# Side-chain swaps in a nanobody against the mRNA interferase YafQ

Target, YafQ: MLRAVTTNQFEKDIKLAKKRGKDLNRIFHLMKLLLNEETIPLKHRDHSLSGTYVNRRECHIEPDWLLIYKLGSEEIIFERTGTHSDLFK

Starting nanobody: QVQLQESGGGLVQAGGSLRLSCTTSGFTSIFDVLSWFRQAPGEEREFVGAINWAFGVTDYADSVEGRFTISRDNAKNTFYLQMNSLKTEDTAVYYCARKPYYDGSISDENAYDVWGQGTQVTVSS

Modelled complex:
């Protein structure tokens, strides 16, 4: 099981998601799978990123609700969550 | 082992305010949920509200929303229930409780694995 690290921006992103009416159970479940190094269901389209988010990965919680994280050998850093517009302007 | 301790109960007049505290000895993960439940004599235990500790996200039962507020103090490992506009039907033993994960069972008392001893709140008319 990886050690979880969050950023200040991620905490703000979570609060914004709740204010927008998102079901936080969905993102927390996905984060738990990632922490436990479990297989991510194909529907979440987990994949590597490049460019601004080089060395990060992206999962889709919903079609336009993304989780961006950095995977290390012993830790996982949850960096951002939000819409494509929020994260890739 | 996580342990919980409530304090701050007492007697208050209807329309008044009271602040309860719950101190935790620790946490299991970033997903820990800390909650308040209450039980009036002869009634089943009832969900009051919850906070996800790491992110400060709160949820409330409909019967208390707008009147009660949950907050936390990370430095003291303590979370609070601020009760305003109290009514006689708020009279109960108030319990703090913890579950090690955030999911759709937040109002289900059977999902909680650690409980405090309870503190009495009495609202007089």
């Amino acid at each position: 099981m990886l050690r979880a690290v969050t950023t200040n921006q991620f905490e703000k992103d979570i609060k914004l998601a709740k204010k927008r009416g998102k079901d936080l159970n969905r993102i927390f479940h996905l984060m738990k799978l990632l922490l436990n190094e479990e297989t991510i269901p194909l529907k979440h389209r987990d994949h590597s990123l490049s460019g601004t988010y080089v060395n990060r990965r992206e999962c889709h919680i919903e079609p336009d609700w993304l989780l961006i994280y950095k995977l290390g050998s012993e830790e996982i850093i949850f960096e951002r969550t939000g819409t494509h517009s929020d994260l890739f302007k | 082992q996580v342990q919980l301790q409530e304090s701050g109960g007492g007697l208050v007049q209807a329309g008044g305010s009271l602040r309860l505290s719950c101190t935790t000895s620790g946490f299991t993960s970033i997903f820990d949920v800390l909650s308040w439940f209450r039980q009036a004599p002869g009634e089943e235990r009832e969900f009051v509200g919850a906070i996800n500790w790491a992110f400060g996200v709160t949820d409330y039962a409909d019967s208390v929303e707008g009147r009660f507020t949950i907050s936390r103090d990370n430095a003291k490992n303590t979370f609070y229930l601020q009760m305003n506009s109290l009514k006689t039907e708020d009279t109960a033993v108030y319990y703090c409780a913890r579950k090690p994960y955030y999911d759709g069972s937040i109002s289900d008392e059977n999902a909680y694995d650690v409980w405090g001893q309870g503190t009495q709140v009495t609202v007089s008319s």

The site on YafQ is mostly helical, with Ala4 and Thr6 contributed by a strand. Nonpolar residues, including Phe10, Ile14, Leu24, Phe28, Met31 and Leu35, lie among the polar Glu11, Lys15, Lys18, Asn25 and Lys32. Numbering is sequential along each chain and follows no antibody scheme.

In the starting nanobody, CDR1 sets Ile30 against target Ala4, and Phe31 against Phe28, Met31, Lys32 and Leu35. From CDR2, Phe55 covers target Thr6, Phe10, Ile14 and Phe28, Val57 meets Lys18 and Leu24, and Asp59 forms a salt bridge with Lys18. From CDR3, Tyr102 rests on target Leu24, Asn25 and Phe28, and Asp103 makes a backbone hydrogen bond to Asn25.

All structures and binding effects here are computed predictions, not experimental measurements.

## 1. Position 54

With arginine in place of Ala54 in CDR2, predicted affinity rises sharply. Alanine only grazes target Glu11, whereas arginine hydrogen-bonds to Thr6, and binder Val57 gains contact with target Lys15. The long side chain probably spans a gap that a methyl group cannot. Arg54 is carried forward.

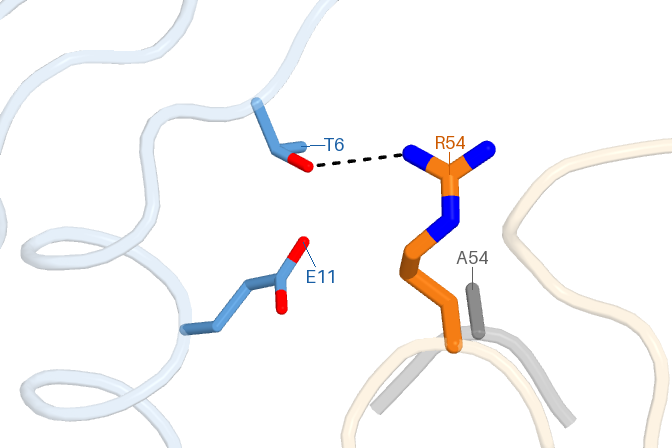
Arginine (new, orange) in place of Ala54 (old, gray), with target Thr6 and Glu11 in blue. Each close-up shows one of several predicted models, with close polar atoms joined by dashes; the description keeps to bonds found in a majority of the models.

## 2. Position 54

Asparagine in place of Arg54 is expected to hurt. The hydrogen bond gives way to glancing contacts with target Thr6 and Glu11, and binder Val57 loses Lys15. Asparagine is polar but apparently too short, so arginine stays.

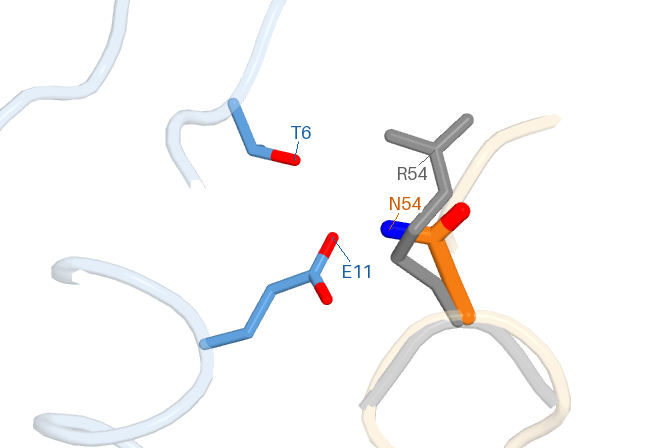
Asparagine in place of Arg54, beside target Thr6 and Glu11.

## 3. Position 55

Tyrosine in place of Phe55 has a strongly negative predicted effect. The phenylalanine sits among target Thr6, Phe10, Glu11, Ile14 and Phe28, while the candidate cannot be placed reliably. This largely nonpolar pocket may fit phenylalanine too closely to accept a hydroxyl.

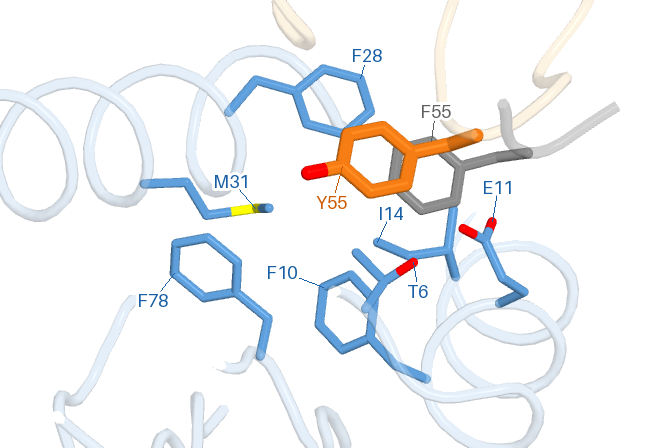
Tyrosine in place of Phe55, among target Thr6, Phe10, Ile14 and Phe28.

## 4. Position 102

With glutamine in place of Tyr102, predicted affinity falls steeply. Of the ring's contacts with target Leu24, Asn25 and Phe28, only Phe28 remains, and binder Asp103 loses its bond to Asn25. The broad ring seems both to cover the helix and to position the loop.

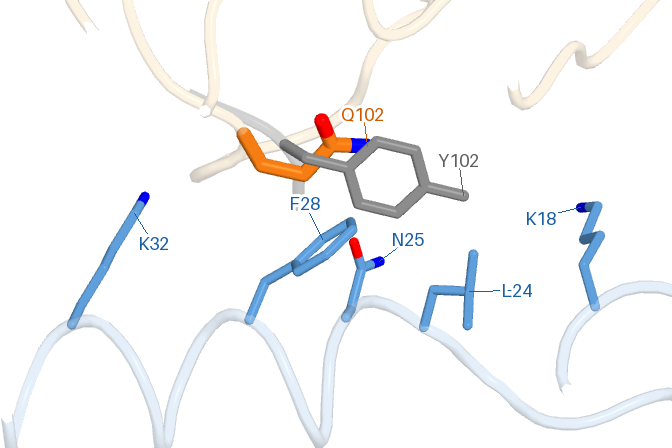
Glutamine in place of Tyr102, near target Leu24, Asn25 and Phe28.

## 5. Position 101

Arginine in place of Tyr101 in CDR3 is expected to hurt badly. Tyrosine just brushes target Lys32, and with arginine the binding mode becomes uncertain. Repulsion between the two positive charges is a plausible cause.

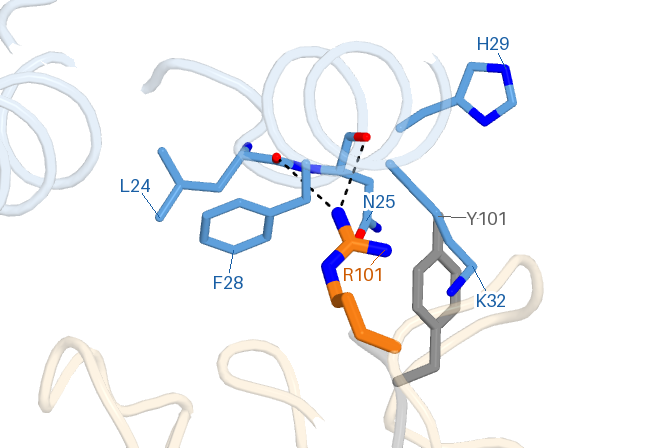
Arginine in place of Tyr101, near target Phe28, His29 and Lys32.

## 6. Positions 55, 57 and 101

This candidate has arginine in place of Phe55, tyrosine in place of Val57 and aspartate in place of Tyr101, and its predicted affinity falls a long way. No dependable arrangement emerges. A charge in Phe55's pocket could be costly, as could extra bulk against target Lys15, Lys18 and Leu24, but the swaps cannot be judged separately.

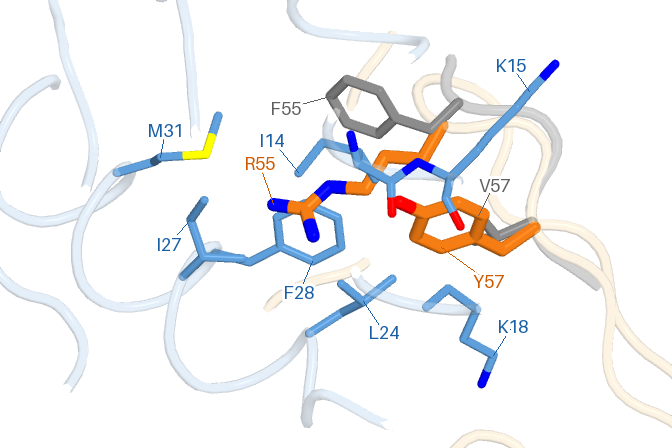
Arginine in place of Phe55 and tyrosine in place of Val57, laid onto the earlier design's pose near target Ile14, Lys18 and Phe28.

## 7. Positions 31, 55 and 102

With tyrosine in place of both Phe31 and Phe55, and glutamine in place of Tyr102, the predicted effect is strongly negative. All three original rings touch target Phe28, and the new contacts are uncertain. The swaps at 55 and 102 each fare poorly alone, so this says little about Tyr31.

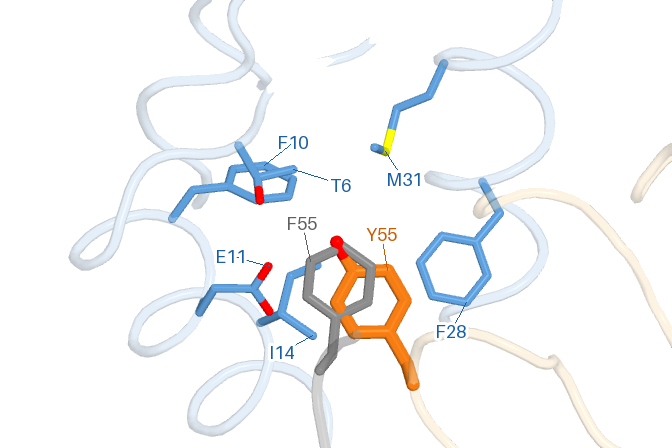
Tyrosine in place of Phe55, with target Phe10, Ile14 and Phe28.

## 8. Position 52

Methionine in place of Asn52 in CDR2 leaves predicted affinity about level. It lies against target Phe28, which asparagine hardly reaches, but the cost of ordering a flexible chain may offset that contact. The swap is not kept.

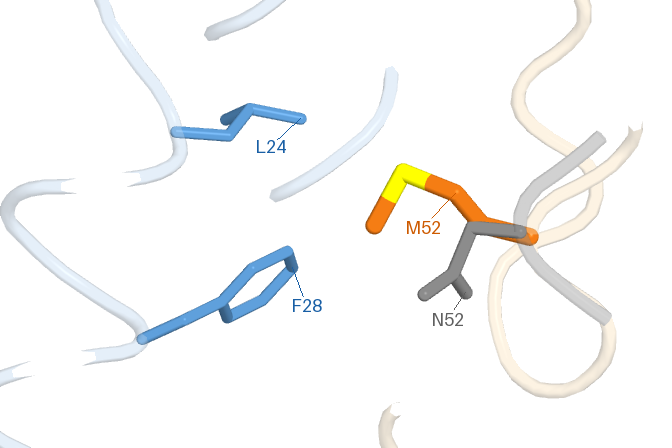
Methionine in place of Asn52, beside target Leu24 and Phe28.

## 9. Position 101

Tryptophan in place of Tyr101 sends predicted affinity far down, and the complex is no longer well defined. Tyrosine's faint contact with target Lys32 does not explain so large a loss, though the bigger ring may not fit.

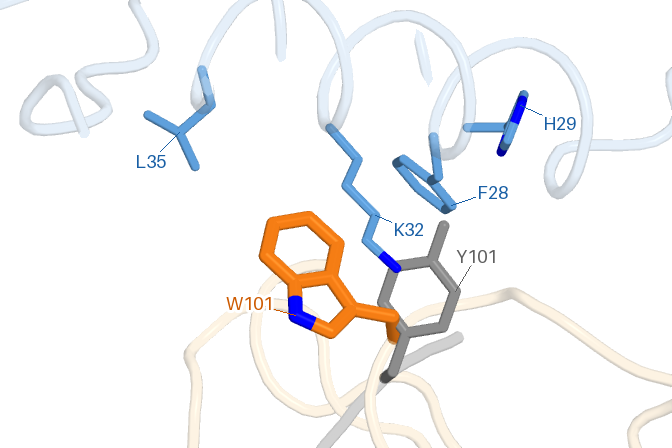
Tryptophan in place of Tyr101, near target Phe28, His29, Lys32 and Leu35.

## 10. Positions 52, 55 and 56

Together, serine in place of Asn52, glutamate in place of Phe55 and aspartate in place of Gly56 are expected to hurt greatly. The candidate has no trustworthy placement. Asn52 and Gly56 only skim target Phe28 and Lys15, respectively, so a carboxylate in Phe55's pocket is the likeliest cause, although it is not isolated.

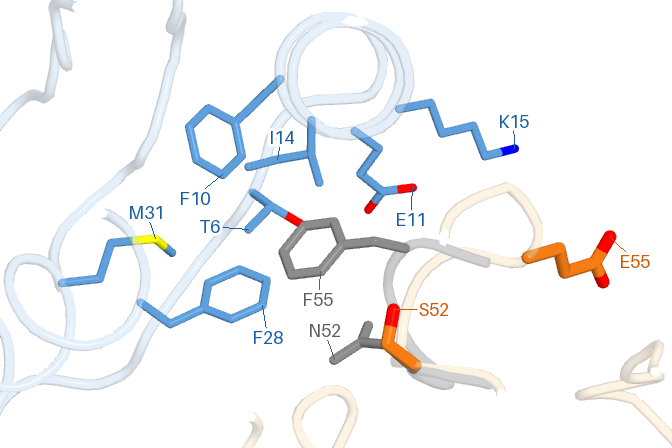
Glutamate in place of Phe55 and serine in place of Asn52, laid onto the earlier design's pose near target Phe10, Ile14 and Phe28.

## 11. Position 52

Isoleucine in place of Asn52 has a positive predicted effect. A marginal contact with target Phe28 becomes real packing. Methionine reaches the same ring without benefit, which suggests that isoleucine's stiffer, branched shape matters. Ile52 joins Arg54 in the best design so far.

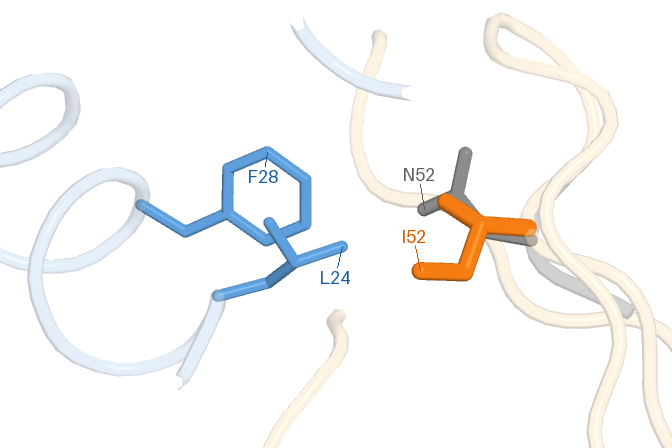
Isoleucine in place of Asn52, beside target Leu24 and Phe28.

## 12. Position 99

With proline in place of Lys99 in CDR3, predicted affinity falls. Neither residue makes lasting contact with YafQ, yet binder Tyr102 loses target Leu24. Proline's constrained backbone may reshape the loop.

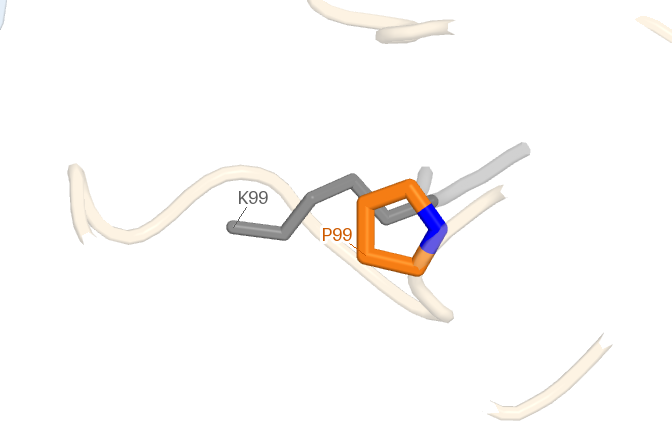
Proline in place of Lys99, with no target residue close enough to draw.

## 13. Position 57

Threonine in place of Val57 is expected to hurt. Both touch target Lys15, Lys18 and Leu24, so the contacts alone give no explanation. A hydroxyl probably suits the leucine and the lysines' hydrocarbon stems less well than a methyl does.

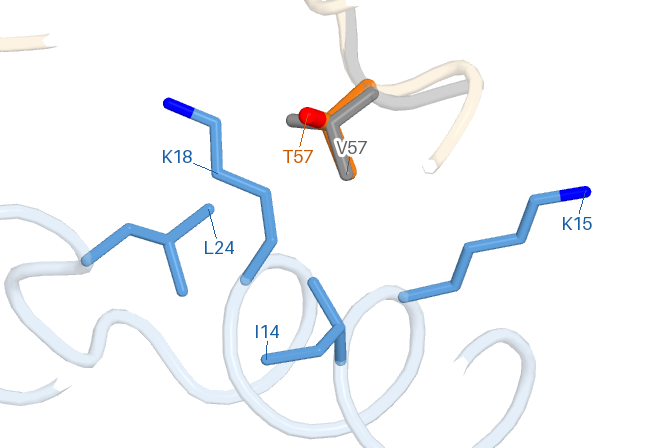
Threonine in place of Val57, with target Ile14, Lys15, Lys18 and Leu24.

## 14. Positions 55, 56 and 103

Combining valine in place of Phe55, alanine in place of Gly56 and asparagine in place of Asp103 lowers predicted affinity sharply. How this candidate docks is unclear. In the best design so far, Gly56 and Asp103 merely graze target Lys15 and Asn25. Valine may underfill Phe55's pocket, though any of the swaps could contribute.

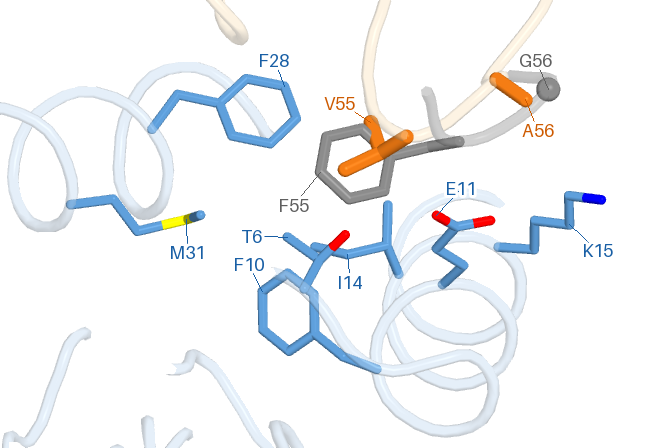
Valine in place of Phe55 and alanine in place of Gly56, near target Phe10, Ile14, Lys15 and Phe28.

## 15. Positions 31, 52 and 102

For methionine in place of Phe31, leucine in place of Ile52 and lysine in place of Tyr102, the predicted effect is heavily negative. Three partners of target Phe28 change at once, and no convincing complex results. Losing two rings may undo the packing there, but individual effects are unresolved.

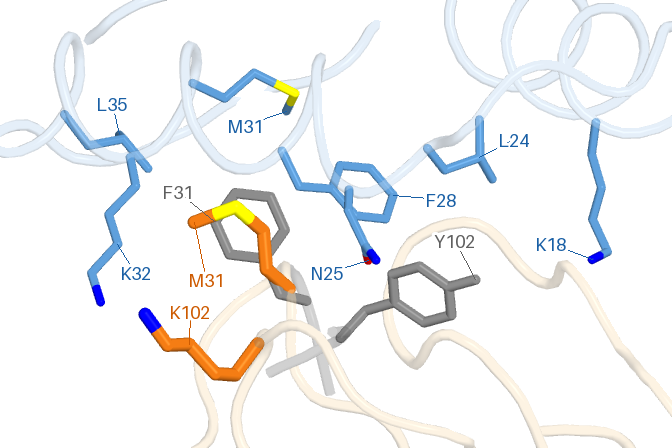
Methionine in place of Phe31 and lysine in place of Tyr102, near target Leu24, Phe28 and Leu35.

## 16. Position 30

With tyrosine in place of Ile30 in CDR1, predicted affinity drops steeply. Contact with target Ala4 persists, but binder Arg54 loses its hydrogen bond to Thr6. The larger ring may crowd the arginine away from the strand.

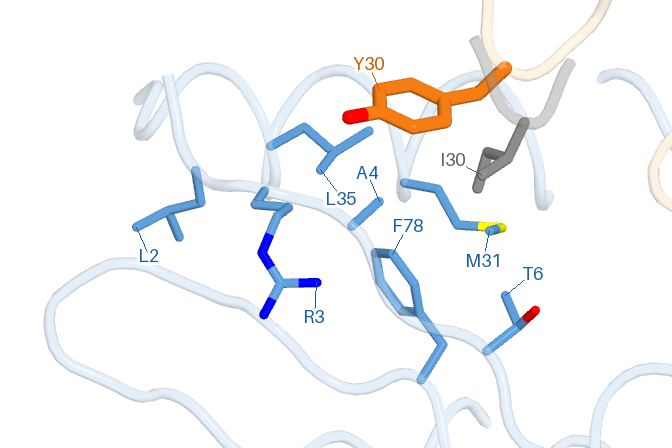
Tyrosine in place of Ile30, near target Ala4, Thr6 and Met31.

## 17. Positions 99, 101 and 104

Methionine in place of Lys99, aspartate in place of Tyr101 and serine in place of Gly104 are together expected to help. Two faint contacts become specific: Asp101 forms a salt bridge with target Lys32, and Ser104 makes a backbone hydrogen bond to target Asn25. Met99, like the lysine, has no stable target partner.

No single swap can take the credit, though the result suggests that Asp101 is not the main problem in candidate 6. All three are carried forward.

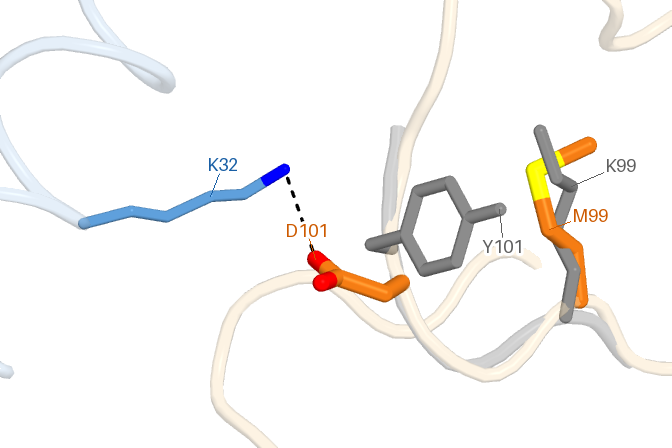
Aspartate in place of Tyr101 and methionine in place of Lys99, with target Lys32.

## 18. Position 55

Isoleucine in place of Phe55 brings a large fall in predicted affinity. It keeps target Phe28 but loses Thr6, Phe10, Glu11 and Ile14. Binder Val57 picks up Ile14, while Arg54 loses its bond to Thr6. The pocket appears to need the ring's size and shape as well as its nonpolar character.

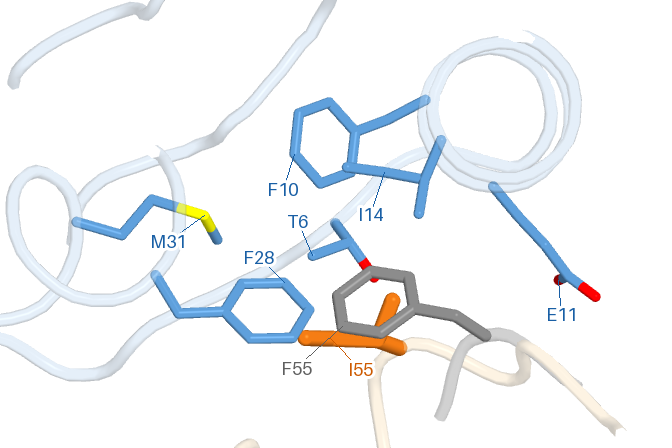
Isoleucine in place of Phe55, with target Thr6, Phe10, Ile14 and Phe28.

## 19. Position 52

Alanine in place of Ile52 has a negative predicted effect. Contact with target Phe28 disappears, presumably because a methyl group cannot reach it, and isoleucine stays.

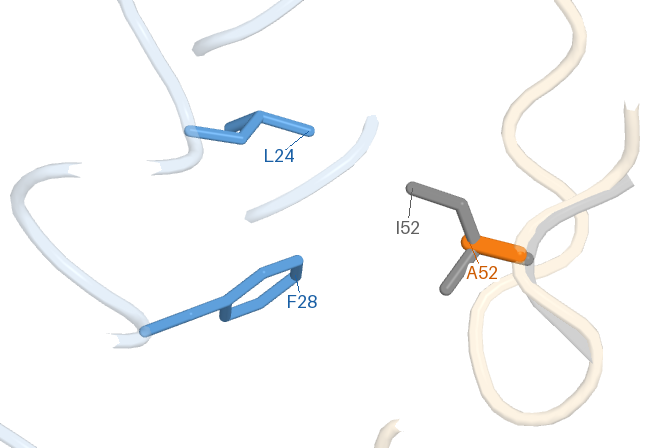
Alanine in place of Ile52, with target Leu24 and Phe28.

## What YafQ wants from a binder

The best design overall is candidate 17, with predicted affinity far above the start and a confidently modelled interface. It carries Ile52, Arg54, Met99, Asp101 and Ser104.

Final nanobody: QVQLQESGGGLVQAGGSLRLSCTTSGFTSIFDVLSWFRQAPGEEREFVGAIIWRFGVTDYADSVEGRFTISRDNAKNTFYLQMNSLKTEDTAVYYCARMPDYDSSISDENAYDVWGQGTQVTVSS

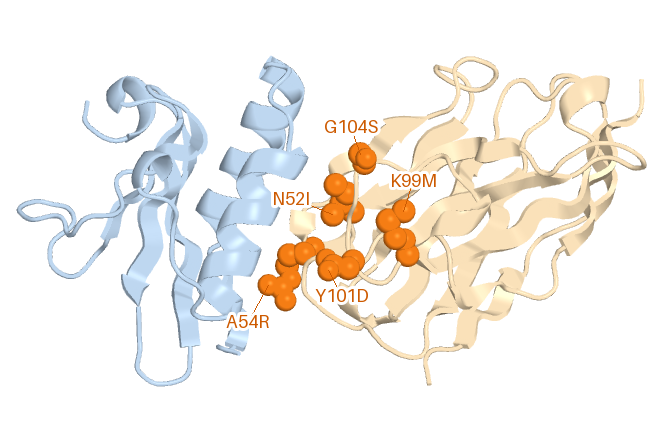
The final complex, with YafQ in pale blue, the nanobody in pale orange and side chains that differ from the start as orange spheres.

The predictions favor a nonpolar core around target Phe28, built from binder Phe31, Ile52, Phe55 and Tyr102. Among the residues tried, they prefer phenylalanine at 55, tyrosine at 102, a branched hydrophobe with enough reach at 52, and valine nearby at 57. Phe31 is never changed alone, so its case rests on its contacts.

Around that core they favor matched polar partners: a long hydrogen-bond donor at 54 for target Thr6 and, as part of a joint change, aspartate at 101 for Lys32 and serine at 104 for Asn25. Binder Asp59 keeps its salt bridge to Lys18 but is never varied.

The swaps expected to hurt add a hydroxyl at 55 or 57, shorten the side chain at 52 or 54, remove the ring at 55 or 102, add bulk at 30 or 101, put a positive charge at 101, or introduce proline at 99.